The target was an antibiotic biosynthesis monooxygenase from Burkholderiaceae.

Target sequence: MHAVIVTFEVLPEKVDLFRDAILANAAISLETEPGCVTFDVLKSPTAPQFMLYEIYRNADAFQLHLGMSHFHDFDRISTDWVVSKKVEEFGRINNVT

Starting minibinder: NREREERIAKILRAIQVLLTIALKLIKEIAKGEDGEEERDDKIRLIKFLIEQAINVTKMILQQ

Structure prediction before any mutation:
Amino acid sequence: MHAVIVTFEVLPEKVDLFRDAILANAAISLETEPGCVTFDVLKSPTAPQFMLYEIYRNADAFQLHLGMSHFHDFDRISTDWVVSKKVEEFGRINNVT
Amino acid sequence: NREREERIAKILRAIQVLLTIALKLIKEIAKGEDGEEERDDKIRLIKFLIEQAINVTKMILQQ
Repeated sequence: MHAVIVTFEVLPEKVDLFRDAILANAAISLETEPGCVTFDVLKSPTAPQFMLYEIYRNADAFQLHLGMSHFHDFDRISTDWVVSKKVEEFGRINNVT
Repeated sequence: NREREERIAKILRAIQVLLTIALKLIKEIAKGEDGEEERDDKIRLIKFLIEQAINVTKMILQQ
């Protein structure tokens, strides 16, 4: 399993728009990408910050995700709302299956 | 077959999420309480959501 942690800081006045856009993108990934196992959207209770917890079957599945139109379209619609974005990748080292 | 039916159901769930958010945004605009920039952002996001839903429907039609 290949894990991806994404953190966003967004303009405070754009939090609701960003939330709606990222929830749409998450739903598309989770329901239409066979290689996407988990796509959790988390919001800081106090800051204009979001965290995505994404699990893909392998690193190749994440590369396929990065090439998909819904990912690029989300990036395009949201780019002016984002103050900072950080992406970190991890390999899962504990097997649960 | 069962695999095709499950894939179609997942695609329909994605479409439902997209259209539910779009409808919520339409209802917010209809209240008439947004400033011009806020309304324009919501309109652009509604268009985006509908375009995504259309693209997702193509996954069913091309199968």

All structures and binding changes described here were computational predictions, not measurements.

The E37P/L49Q/M59E mutant was predicted to bind far less avidly than its parent, the starting design. Q49 gained a hydrogen bond to the backbone of target D20, but P37 gave up a salt bridge with target K14, and E59 lost methionine's packing on target T32. Nearby, binder Q52 and V56 lost contacts too. Proline, which lacks a backbone NH, may also have strained the second helix.

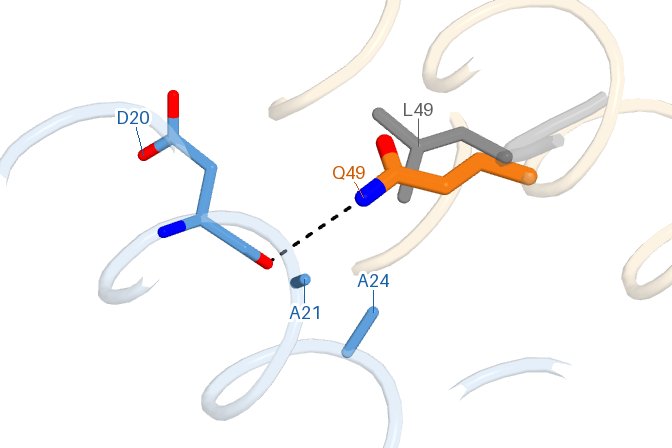
L49Q beside target D20, A21 and A24, with the old side chain gray, the new one orange and target residues blue. Each close-up shows one of several predicted models, with close polar atoms joined by dashes; some don't hold up in repeat predictions, and the text doesn't count them.

Mutated by D41S, R44P, L45I and L49A, the binder was expected to bind much less strongly. D41 had paired with target K14 and packed on L17, whereas the neutral serine only grazed them. I45 traded target A21 for W81, P44 put a proline within the second helix, and binder R13 lost its salt bridge with target E31.

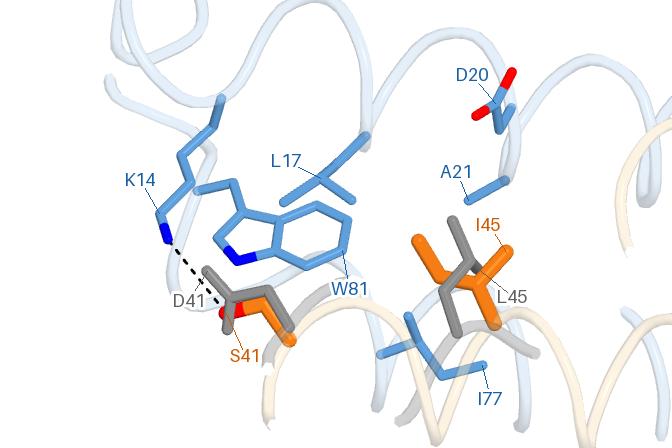
L45I and D41S with target K14, L17, D20, A21, I77 and W81.

K10E/D41E/K42D/M59T likely disfavored complex formation severely. No reliable pose emerged, so the new contacts were unknown. The mutations replaced side chains that had met target L30 and E31 (K10), K14 (D41) and T32 (M59). They also turned two lysines into acids, plausibly a poor match for a site bearing several carboxylates.

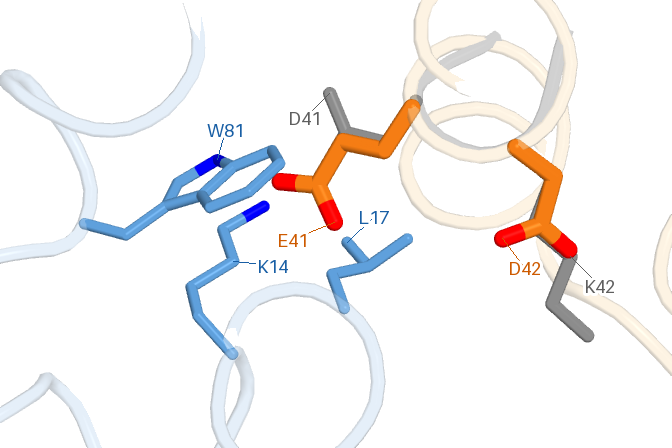
D41E and K42D, laid onto the parent's pose, with target K14, L17 and W81.

Introducing V17L, R44Y and L45I brought a steep decline in predicted binding. Y44 gained a hydrogen bond to target R76 and packed on I77. However, leucine at 17 only brushed target A27, where the smaller valine had packed, and I45 lost target L17. The bridge from binder R13 to target E31 again disappeared.

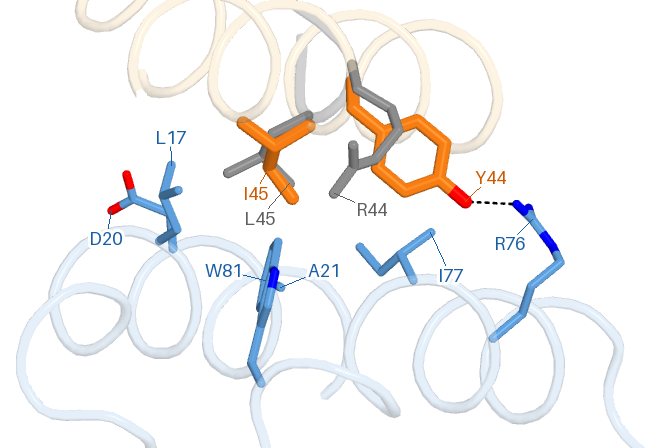
L45I and R44Y with target L17, D20, A21, R76, I77 and W81.

The model suggested that I11H/A14I/L25R/L45I hindered recognition of the target. Every new side chain gained contacts, including a salt bridge from R25 to target D20 and packing of I14 on target I28. Yet binder R13, V17 and L18 lost their hold on target E31, A27 and I28, respectively. The bulkier replacements may have unseated the first helix.

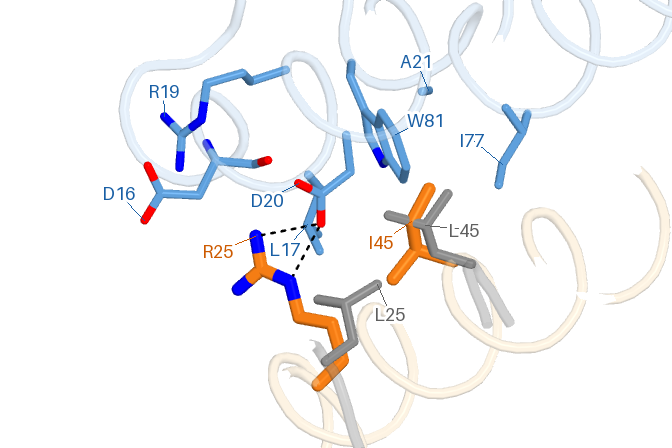
L45I and L25R with target D16, L17, R19, D20, A21, I77 and W81.

K10E/I21V/E37L/F48Y was a predicted loss for binding. Y48 kept phenylalanine's packing on target D73, F74 and I77 and added a hydrogen bond to the H70 backbone. The cost more likely lay elsewhere: E10 set a negative charge beside target E31, L37 could not pair with target K14, and the shorter V21 no longer reached target A24.

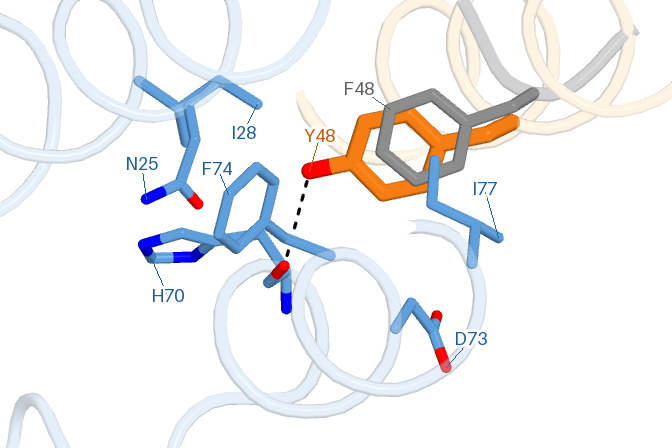
F48Y with target N25, I28, H70, D73, F74 and I77.

The E51K/V56M/L61K mutant was predicted to bind more avidly and became the parent. E51 had made no lasting contact, whereas K51 formed a salt bridge with target D73, despite the like charge of target R76 nearby. The longer, flexible M56 kept valine's packing on target I28 and also reached T32. K61 stayed clear of the target, leaving the other two as the likelier contributors.

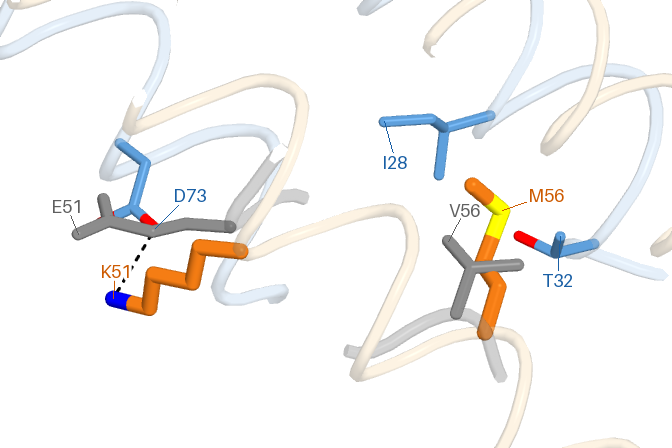
V56M and E51K with target I28, T32 and D73.

With L23T, K24R and I54G added, the binder was expected to bind more strongly, and all three were carried forward. The contacts did not explain the gain. R24, like the lysine before it, paired with target D20 close to R19, while binder positions 23 and 54 made no persistent contact before or after.

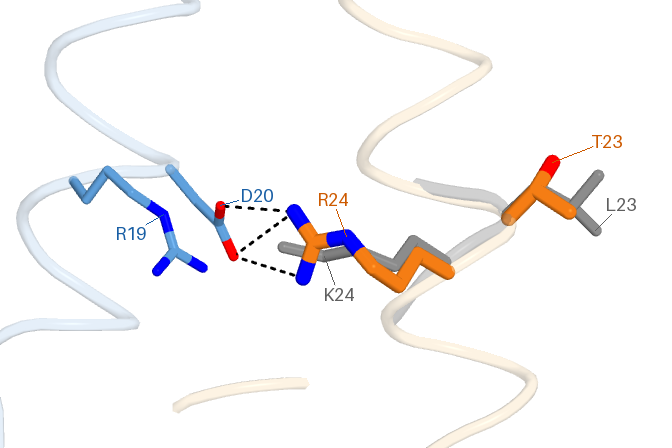
K24R and L23T with target R19 and D20.

R24Y/K42R/L45A/Q52H likely disfavored complex formation by a wide margin. H52 preserved glutamine's contacts and added target S69. But the uncharged Y24 forfeited the salt bridge with target D20, the small A45 no longer packed on target A21, and binder R13 parted from target E31.

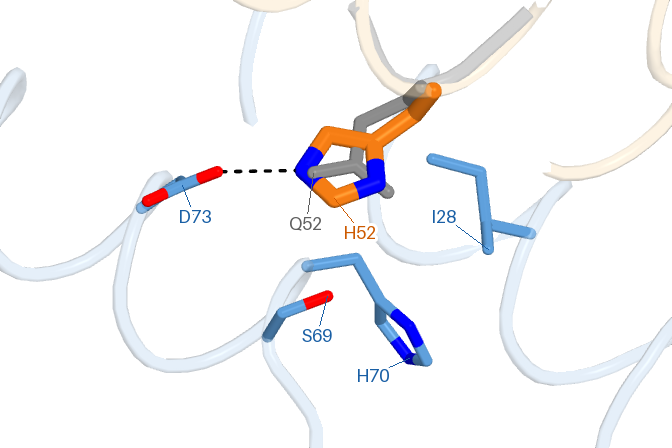
Q52H with target I28, S69, H70 and D73.

Introducing L25Q, E37D and K51L lowered predicted binding. Q25 gained a hydrogen bond to target D20, but two salt bridges vanished. L51 had no charge to offer target D73, and D37, though still acidic, was apparently one methylene too short to hold target K14.

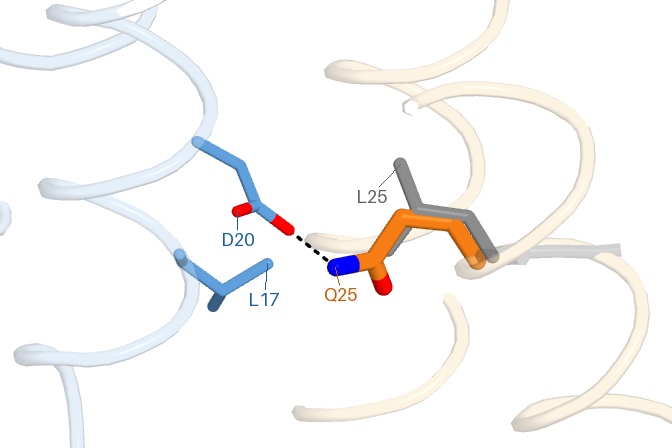
L25Q with target L17 and D20.

According to the model, R13P/R24K/K42E greatly hindered recognition. K24 retained the bridge to target D20, and position 42 still only skimmed target L17. R13P was therefore the chief suspect, since it removed the salt bridge with target E31 and placed a proline in the first helix.

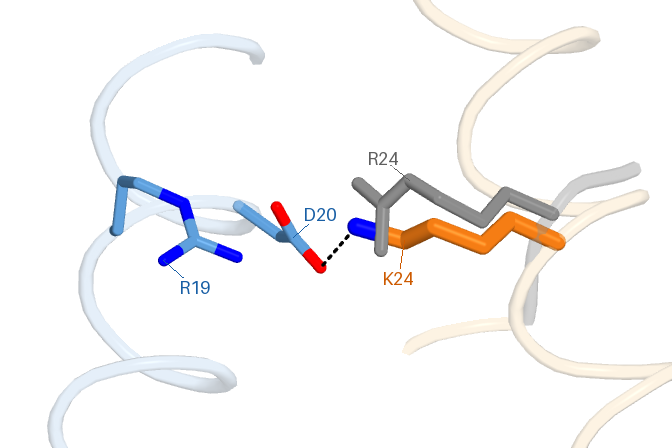
R24K with target R19 and D20.

K10T/D41I/F48V/Q52S was a heavy computed loss for binding and yielded no trustworthy pose. It removed the acid facing target K14, the aromatic ring lying on target D73, F74 and I77, and the amide bonded to D73. Valine and serine were probably too small to fill the vacated space, though no single mutation could be blamed.

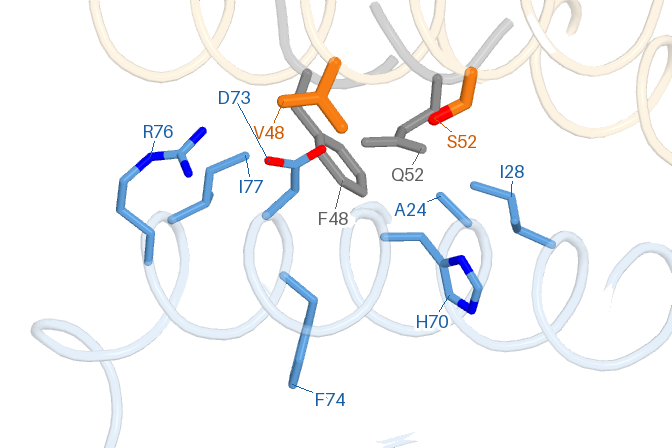
F48V and Q52S with target A24, I28, H70, D73, F74, R76 and I77.

The K10Y/V17S/R24Q/N55H mutant was likely to bind far less avidly than the parent. Y10 still packed on target E31, but the polar S17 lost target A27 and the neutral Q24 lost D20. With the bridge from binder R13 to target E31 also gone, the first helix had shed both its ion pairs.

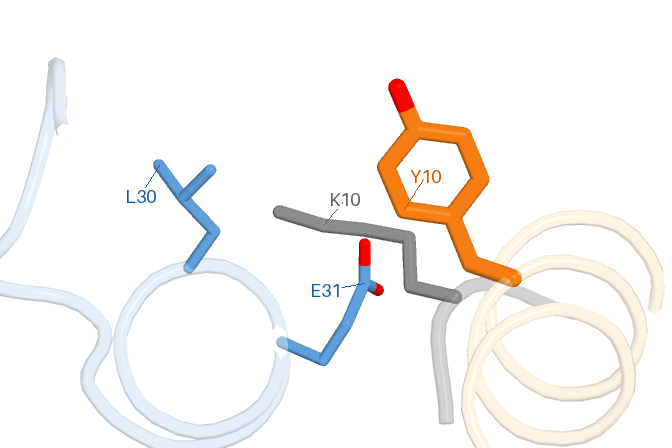
K10Y with target L30 and E31.

Given K10R, L18A, E38M and A53I, the binder was expected to bind more strongly, and this mutant became the parent. K10 had by now only packed on target E31, whereas R10, whose guanidinium can donate several hydrogen bonds, formed a salt bridge with it and bonded to the L30 and E31 backbone. M38 added nonpolar packing on target L17. A18 gave up target A24 and I28, but binder A14 now packed on I28. I53 made no steady contact.

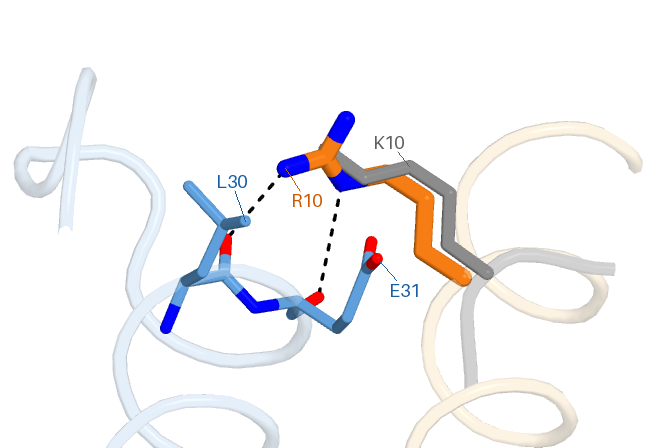
K10R with target L30 and E31.

I11V/V17A/E37R/M38Q likely disfavored complex formation. R37 replaced the acid paired with target K14 by a like charge, the polar Q38 lost methionine's packing on target L17, and A17 scarcely reached target A27. V11 remained as peripheral as the isoleucine had been.

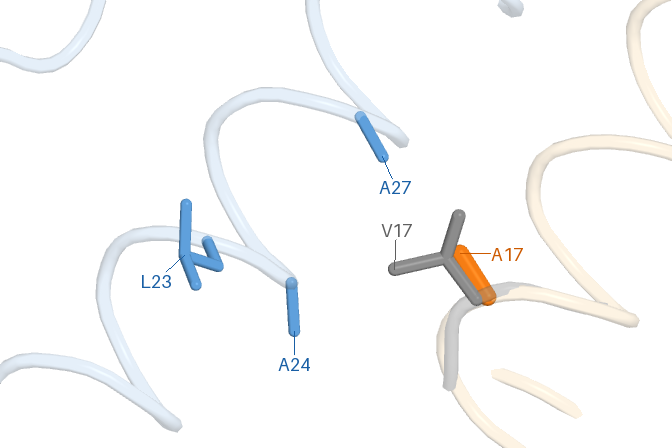
V17A with target L23, A24 and A27.

Introducing R10K, L25I and R44H produced essentially no shift in predicted binding, and the parent was kept. K10 lost arginine's salt bridge and backbone bonds at target L30 and E31, while I25 gained packing on target D20 and H44 left the interface. Either these changes offset one another, or arginine at 10 mattered less than its contacts implied.

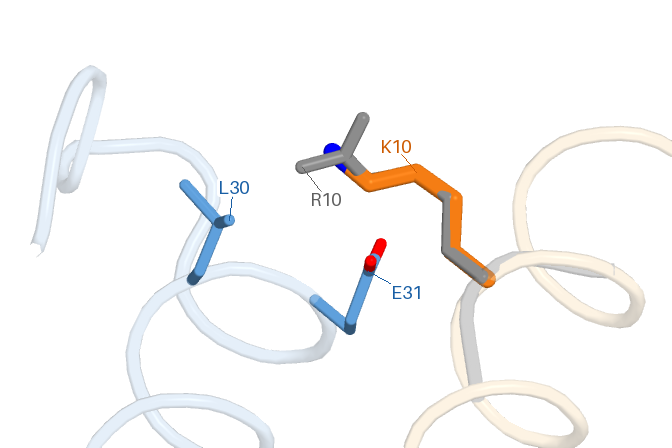
R10K with target L30 and E31.

The model suggested that Q16N/L19A/Q52H left recognition about the same, so the parent again stood. Binder positions 16 and 19 had no steady contacts. H52 packed on target I28, S69 and H70 and kept the hydrogen bond to D73, which suggested that it had not caused the earlier loss with R24Y, K42R and L45A.

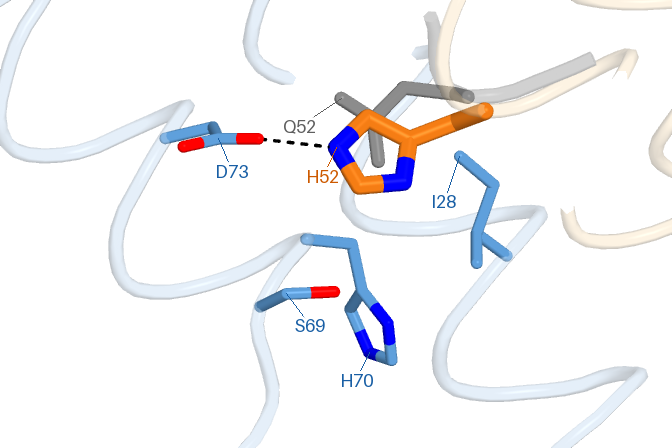
Q52H with target I28, S69, H70 and D73.

The best design was thus the K10R/L18A/E38M/A53I mutant, which also inherited E51K, V56M, L61K, L23T, K24R and I54G. It had a confidently modelled interface and was predicted to bind far better than the start.

Final sequence: NREREERIARILRAIQVALTIATRLIKEIAKGEDGEEMRDDKIRLIKFLIKQIGNMTKMIKQQ

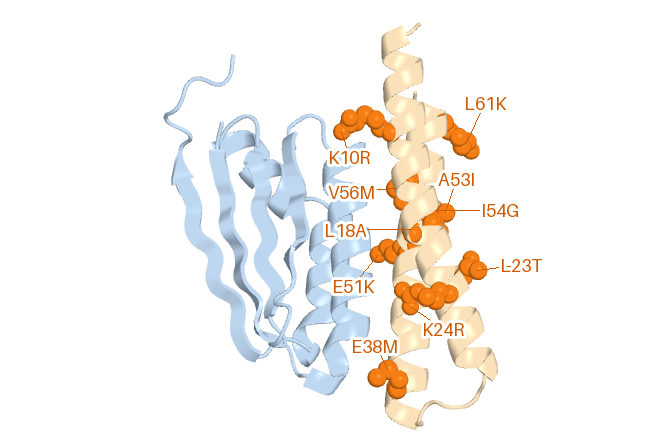
The final complex, with the target pale blue, the binder pale orange and side chains that differ from the start as orange spheres.

The predictions favored two helices carrying complementary charges around a nonpolar center, although mutations always came in groups and individual preferences remained inferences. The binder offered basic side chains to the target's acids: R13 and R10 to E31, R24 to D20, and K51 to D73. Binder E37 and D41 answered target K14. Every mutant that replaced either acid, or lost the R13 bridge, fared worse.

Between these charges, the predictions favored a compact valine at 17 against target A27, leucine at 45 against target L17 and A21, and an aromatic ring at 48 against target F74 and I77. Glutamine or histidine at 52 supplied a hydrogen bond to target D73. Methionines extended the packing, from 38 to target L17, from 56 to I28 and T32, and from 59 to T32. The changes to avoid were prolines within the helices, like charges facing target E31 or K14, smaller side chains at 17, 45 or 48, and new contacts bought at the expense of established salt bridges.